Reading antibody edits against a bacterial ABM domain-containing protein

This site on a bacterial ABM domain-containing protein poses a problem of mixed chemistry. A helix displays tryptophans among charged side chains, with a polar loop and a strand nearby, so a binder faces both greasy surface and groups that are costly to strip of water. All structures and binding outcomes here come from computation, and none has been measured.

Target sequence: MFRVIYEWRVPVDKMDEFQKVWRSTTDSIHHTVEGALGSFMLNSIEKPEKVLTIAKWRSRQDWELFWENSNPEKMQKMREIAERISVESFDEIEDRTKS

Starting antibody Fv: VH: QVQLVQSGAEVKKPGASVKVSCKASGYIKEMDAFHWVRQAPGQGLEWMGRIFFHSGRTKYAPRLQDRVTMTRDTSTSTVYMELSSLRSEDTAVYYCARGSLLLSRDYYWGQGTTVTVSS VL: DVVMTQSPLSLPVTLGQPASISCKSSQSFLDSSGGSDINWFQQRPGQSPRRLIYEVSYRDSGVPDRFSGSGSGTDFTLKISRVEAEDVGVYYCMQDHKNLWTFGQGTRLEIK

Backbone model:
């Protein structure tokens, strides 16, 4: 399983708006893009403006092809509210969490 | 700090090929694309195509697709643009440009490579 | 084929006065994400192009706040609120659509 972690800086007074836009964007991608398996969002307790969105993908190639065939402004609504600070991809080694 | 350094000036005859290199000195992120843009003397900018560095996948401008090939060497952090069957109208400065799809503010241009095609 | 049309092609401006450059796309690119990725570049004589504006209205790092971009649909504008001597050069709009670039023909800005 392939994971991508996006780090965002979100103004505290825009957090609710950012979550709504993220939800709409994530749901659209999950329903329309092959290999997109959803995302979840974390907000740092110690750094109130720090948000991570963590996407799940069937494969690295599915994620690469999604971006390679997209416009850079695909996440423009989220970028109007917040700044994307970094992006890093991971192979998921093992998940021992409860479902 | 990222820099793009291109190969030196070239003089070619009609019908020959030219291969221009563009070397990145910094870390290349997974979704970084390298675009090639040329500018004939006194003219505007013309996009030639792009290559995604990690995947190697390419797209070319339709007018050039039969004559242009873009490649990369991951071990040297270098991209190449080769233009075949050169004509006098291919005389131009050739630029490479690097951008990240994921972080739009990360954007860099090489210094340009002059290619002169004359008989 | 997408065509980006700039006007004017030559723009003489009095130092300290505002300047405005128009860019029109032959097509509106409203894809699955919506919106447009319009960029503006400055090229000084003998130099590589420098990006000023990306995603219609965002200034690139180190670009003075006297530069602003706006527009939607097929019509886009670069404004310089007060022209300075170092602003002389050629300005290009560029549409980035699915990682394919289309440049306008350029606008030469000169101090009159």
């Amino acid at each position: 399983m392939f994971r991508v972690i996006y780090e965002w800086r979100v103004p505290v007074d825009k957090m609710d708006e950012f979550q709504k836009v993220w939800r709409s964007t994530t749901d659209s991608i999950h329903h329309t893009v092959e290999g997109a398996l959803g995302s979840f969002m974390l907000n740092s307790i110690e750094k109130p403006e720090k948000v991570l969105t963590i996407a799940k993908w069937r494969s690295r190639q599915d994620w690469e092809l999604f971006w390679e065939n997209s416009n850079p402004e695909k996440m423009q609504k989220m970028r109007e509210i917040a700044e994307r600070i970094s992006v890093e991809s991971f192979d998921e080694i093992e998940d021992r969490t409860k479902s | 700090q990222v820099q793009l350094v291109q190969s030196g000036a070239e003089v070619k005859k009609p019908g020959a090929s030219v291969k221009v290199s563009c070397k990145a000195s910094g870390y290349i992120k997974e979704m970084d694309a390298f675009h090639w843009v040329r500018q004939a003397p006194g003219q505007g900018l013309e996009w030639m195509g792009r290559i995604f560095f990690h995947s190697g996948r390419t797209k070319y401008a339709p007018r050039l697709q039969d004559r242009v090939t873009m490649t990369r060497d991951t071990s040297t952090s270098t991209v190449y643009m080769e233009l075949s069957s050169l004509r006098s109208e291919d005389t131009a400065v050739y630029y490479c440009a690097r951008g990240s799809l994921l972080l739009s503010r990360d954007y860099y241009w090489g210094q340009g490579t002059t290619v002169t095609v004359s008989s | 084929d997408v065509v980006m049309t700039q006007s004017p092609l030559s723009l003489p401006v009095t130092l300290g006065q505002p300047a405005s450059i128009s860019c029109k796309s032959s097509q509106s690119f409203l894809d699955s994400s919506g919106g447009s990725d319009i960029n503006w570049f400055q090229q000084r004589p003998g130099q590589s192009p420098r990006r000023l504006i990306y995603e219609v209205s965002y200034r690139d790092s180190g670009v003075p706040d006297r530069f602003s971009g706006s527009g939607s649909g097929t019509d886009f504008t670069l404004k310089i609120s007060r022209v300075e001597a170092e602003d002389v050069g050629v300005y290009y709009c560029m549409q980035d659509h699915k990682n394919l670039w289309t440049f306008g023909q350029g606008t030469r800005l000169e101090i009159k």

HC and LC mark the binder's heavy and light chains, each numbered sequentially rather than by an antibody scheme. Every design is made from the running best, initially the start, and edits carry forward only where stated.

Q: What does LC S33D do?

A: Predicted binding is about the same. Serine only grazes target E73 and K74, whereas aspartate forms a salt bridge with K74. The new pair may simply repay the cost of shedding water.

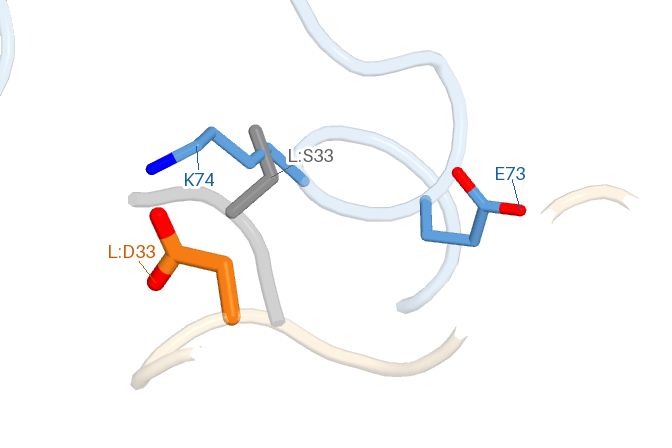
LC S33D is shown near target E73 and K74, with the old side chain gray, the new one orange and target residues blue. Here and below, any dashes link polar atoms that lie close in one sampled model; the text follows the consensus of the predictions, so the two can differ.

Q: How does LC H97P fare?

A: It comes out level in the prediction. Proline gives up histidine's hydrogen bond to target N71, and LC K98 leaves target N69, so neither contact appears essential here.

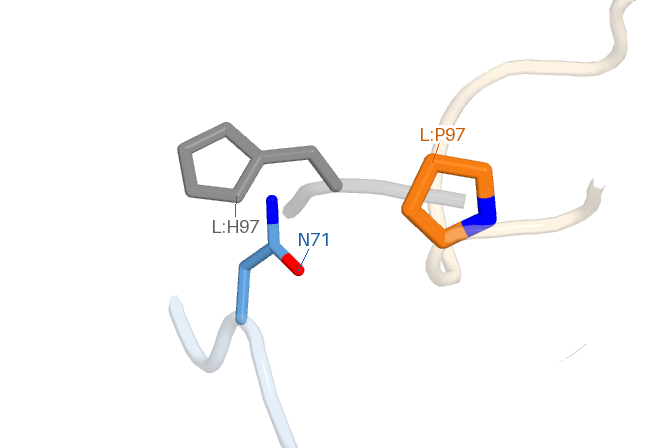
LC H97P is shown beside target N71.

Q: What follows from HC F52R?

A: The predicted effect is strongly negative. Arginine lies against target E68, as phenylalanine does, and adds a salt bridge. However, HC S55 loses its hydrogen bond to E68, HC R57 its salt bridge to target E64, and HC M31 its contact with target W67. The ring may help organize these neighbors.

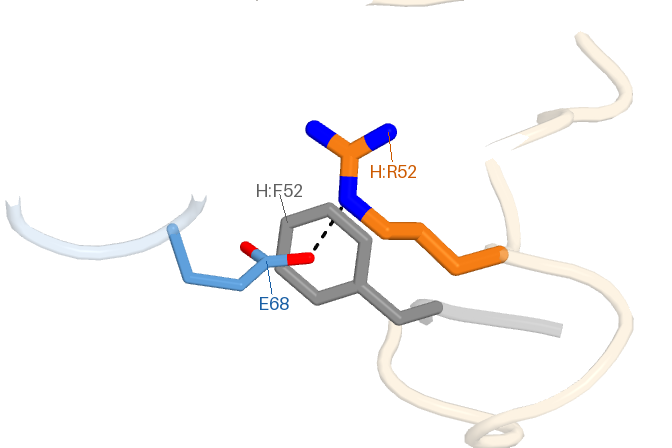
HC F52R is shown with target E68.

Q: What happens with HC R105G?

A: This edit is expected to reduce affinity. Glycine cannot replace arginine's salt bridge to target E83, and LC K98 slips off target N69. The missing charge or a floppier loop could be responsible.

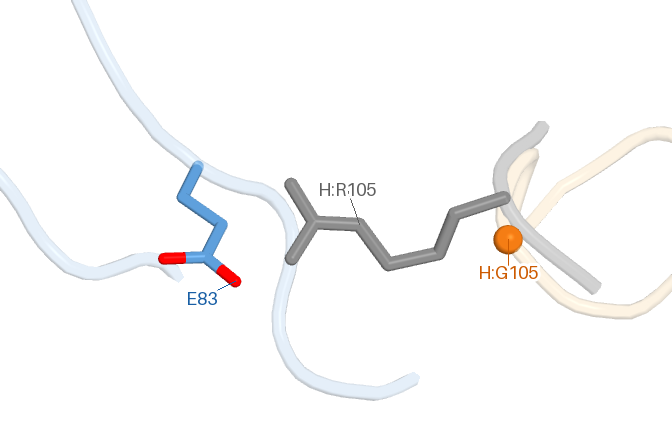
HC R105G is shown near target E83.

Q: How does HC M31Q compare?

A: It comes out far behind in the prediction. Methionine nestles against target W63, E64, W67 and E68, while glutamine keeps only W67 and the binder shifts position. A polar amide probably suits this tryptophan patch less well than methionine's greasy chain.

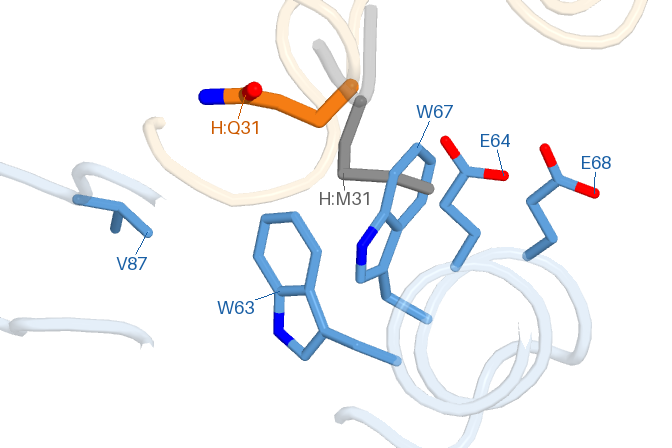
HC M31Q is shown among target W63, E64, W67, E68 and V87.

Q: What do LC S33D and LC D37Y do together?

A: They are predicted to boost binding, and both enter the running best. At LC 37, aspartate touches target P72 and makes a backbone hydrogen bond with E73, whereas tyrosine spreads across N71, P72 and E73. LC D33 merely brushes this loop. Since S33D alone is neutral, the gain in this setting may come from the ring or from the pairing.

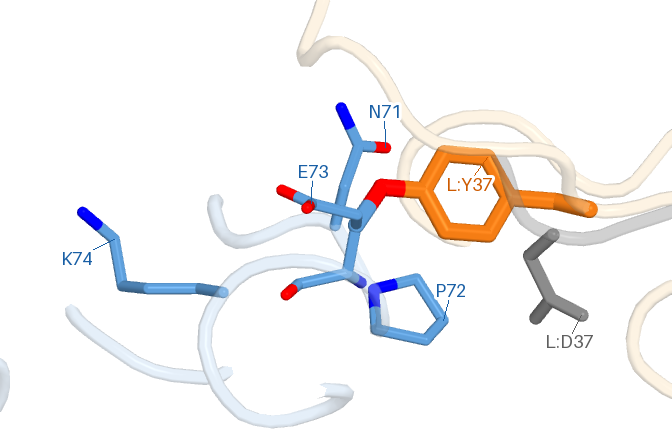
LC D37Y is shown with target N71, P72, E73 and K74.

Q: What is the effect of LC N99D?

A: The predicted effect is negative. Asparagine's hydrogen bond to the backbone of target E68 disappears, as does LC Y37's packing against target E73. A likely reason is that aspartate cannot donate a hydrogen bond to a backbone carbonyl.

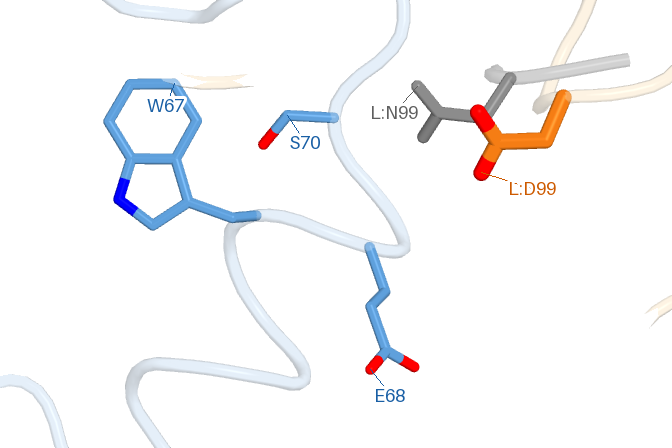
LC N99D is shown near target W67, E68 and S70.

Q: Where does HC R105K land?

A: Expected affinity is essentially unchanged. Lysine preserves the salt bridge to target E83. Taken with the glycine result, this suggests that either long, positive side chain serves.

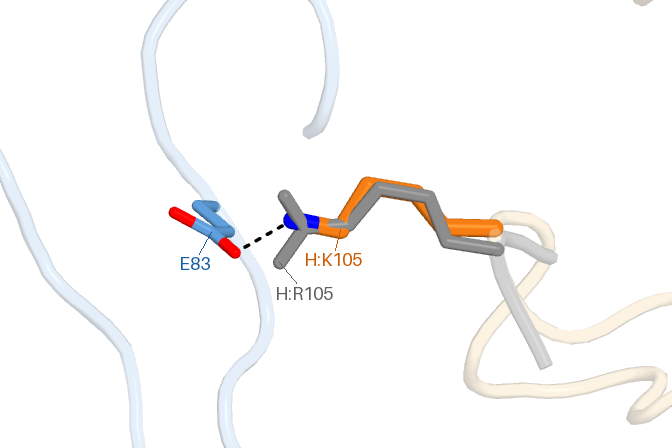
HC R105K is shown beside target E83.

Q: What does HC E30Y do?

A: It is predicted to diminish binding. Glutamate forms a salt bridge with target R60 and a hydrogen bond with S89. Tyrosine keeps contact with target W63 and hydrogen-bonds to R60 and E64, which apparently does not make up for those losses.

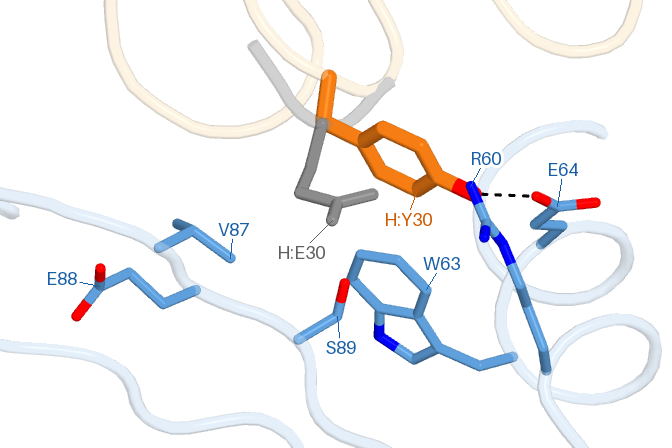
HC E30Y is shown with target R60, W63, E64, V87, E88 and S89.

Q: How does a design with HC M31V, HC F52M, HC S55D and LC S32D fare?

A: It falls far behind in the prediction. No reliable placement emerges, so the new contacts are unknown. All three original HC residues touch target E68, and aspartate at HC 55 might repel it, but no single edit can be blamed.

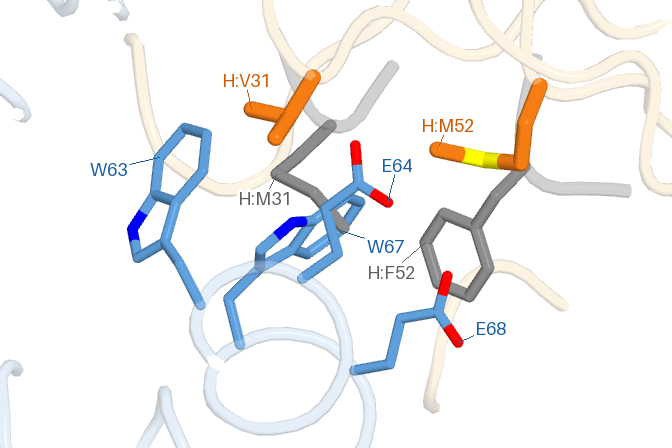
HC M31V and HC F52M are shown with target W63, E64, W67 and E68.

Q: What about HC R50N, HC L103Y, HC S104P and LC D96S?

A: This design comes out ahead in the prediction, and all four edits join the running best. At HC 103, leucine rests on target R84 and S86, while tyrosine keeps S86 and hydrogen-bonds to the V87 backbone. Proline at HC 104 gives up a hydrogen bond to target R79 but may stiffen the loop.

HC 50 and LC 96 have no lasting target contact before or after. Elsewhere, hydrogen bonds appear from HC K59, LC S36 and LC Y37 to target E68, Q76 and P72, respectively. The credit belongs to the set.

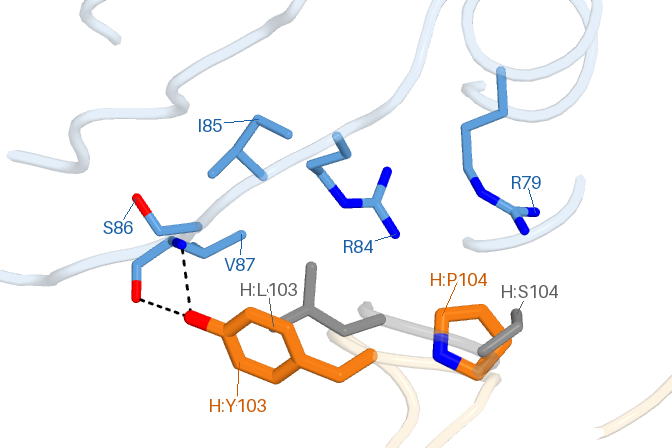
HC L103Y and HC S104P are shown with target R79, R84, I85, S86 and V87.

Q: What comes of HC M31I, HC F52H, LC S32N and LC Y37H?

A: Together they are expected to reduce affinity sharply. Isoleucine at HC 31 loses target E68, though histidine at HC 52 still touches it. LC 32 loses its hydrogen bond to target E73, and LC 37 gains one to N71 but leaves Q76. These effects cannot be separated.

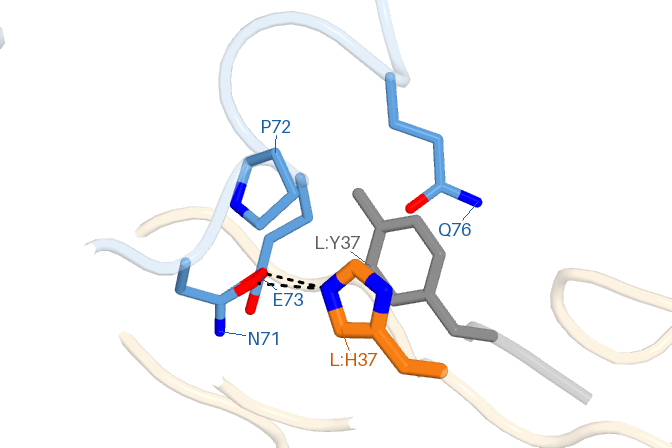
LC Y37H is shown near target N71, P72, E73 and Q76.

Q: How do HC E30Y, HC M31L, HC F52L and LC H97L combine?

A: Their predicted effect is heavily negative. HC 30 loses its salt bridge to target R60, HC 31 retains only the two tryptophans, and LC 97 leaves target E73. Leucine at HC 52 still touches target E68, but HC S55 no longer bonds to it. Any of these losses may contribute.

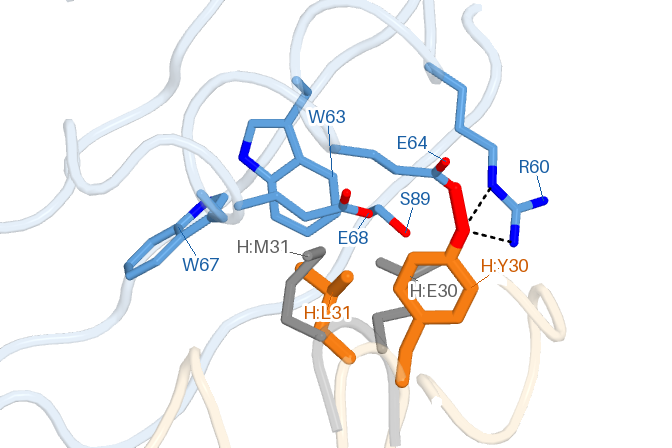
HC E30Y and HC M31L are shown with target R60, W63, E64, W67, E68 and S89.

Q: What happens with HC S55N, HC Y103L, HC Y107A and LC Y37F?

A: The set is predicted to diminish binding greatly. Asparagine at HC 55 adds a hydrogen bond to target E64, but HC 103 and LC 37 lose theirs to the target backbone at V87, P72 and E73. HC 107 has no stable target contact either way, so any effect there is probably indirect. The cause remains unassigned.

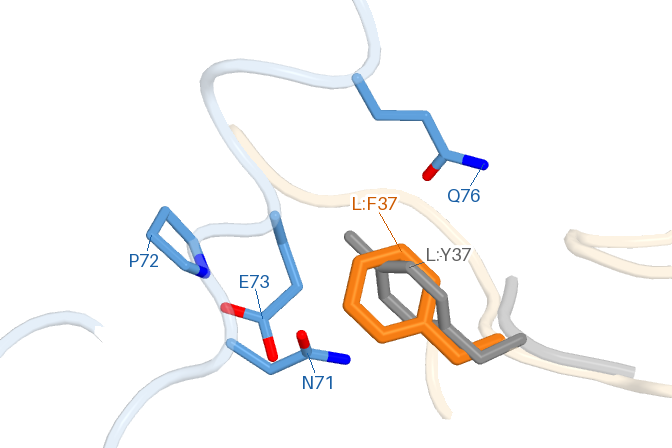
LC Y37F is shown beside target N71, P72, E73 and Q76.

Q: What does HC F52L do alone?

A: It comes out far behind in the prediction. Leucine still meets target E68, yet HC S55 loses its hydrogen bond there, and LC N99 loses its bonds to the backbone of target W67 and E68. As with arginine, the inference is that phenylalanine's shape supports the surrounding bonds.

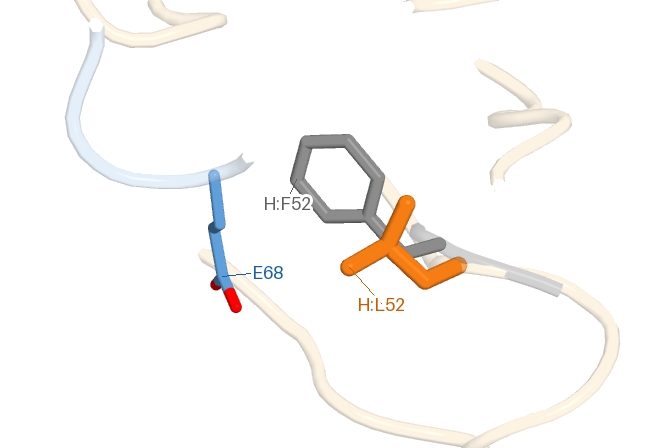
HC F52L is shown against target E68.

Q: How does LC Y37D fare?

A: It is expected to enhance affinity and enters the running best. Tyrosine's contacts with target P72, E73 and Q76 give way to packing and a hydrogen bond at N71, while LC H97 leaves E73. The contacts do not readily explain the gain. This edit restores the starting aspartate, so the preference here may depend on the other edits now present.

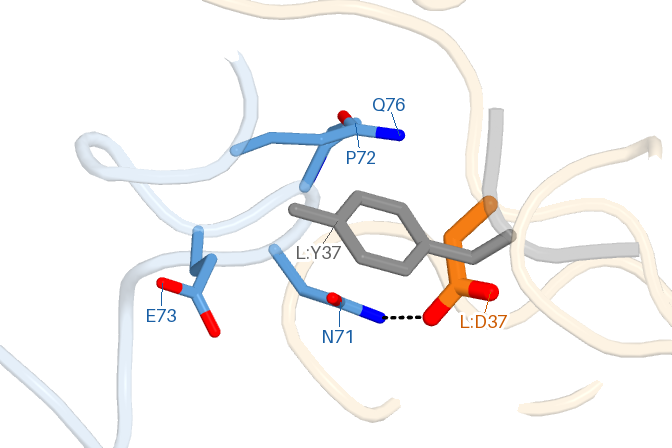
LC Y37D is shown with target N71, P72, E73 and Q76.

That design is the overall best, far ahead of the start in the prediction and with a confidently modelled interface. It carries HC R50N, HC L103Y, HC S104P, LC S33D and LC D96S.

Final sequence: VH: QVQLVQSGAEVKKPGASVKVSCKASGYIKEMDAFHWVRQAPGQGLEWMGNIFFHSGRTKYAPRLQDRVTMTRDTSTSTVYMELSSLRSEDTAVYYCARGSLLYPRDYYWGQGTTVTVSS VL: DVVMTQSPLSLPVTLGQPASISCKSSQSFLDSDGGSDINWFQQRPGQSPRRLIYEVSYRDSGVPDRFSGSGSGTDFTLKISRVEAEDVGVYYCMQSHKNLWTFGQGTRLEIK

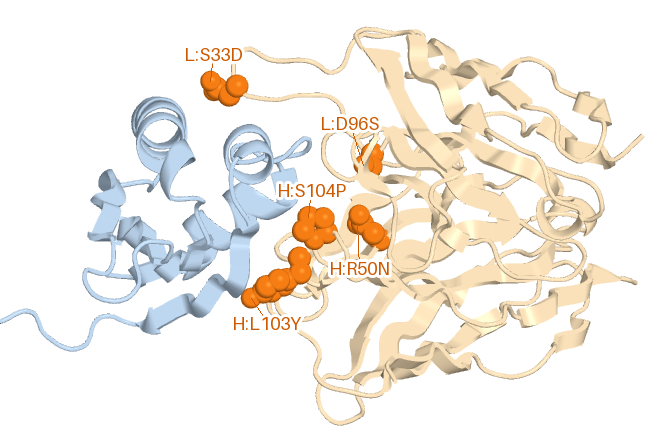
The final complex is shown with the target pale blue, the binder pale orange and side chains that differ from the start as orange spheres.

Against the target helix, the predictions favor flexible, nonpolar methionine at HC 31, phenylalanine at HC 52 and glutamate at HC 30, opposite target R60. HC S55, HC R57 and LC N99 surround target E68 with hydrogen-bond donors and positive charge. HC L101 and L102 cover the tryptophans, though neither is varied.

Along the strand, the favored design places HC Y103 by the target V87 backbone, as part of a group of edits. At HC 105, arginine or lysine is preferred to glycine, although the salt bridge to target E83 is not among the final contacts. The light chain gathers hydrogen bonds around target N71, and the choice at LC 37 appears to depend on context.

The predictions argue against replacing HC M31 or F52, putting an acid at LC 99, or trading an established network of bonds for one attractive new contact.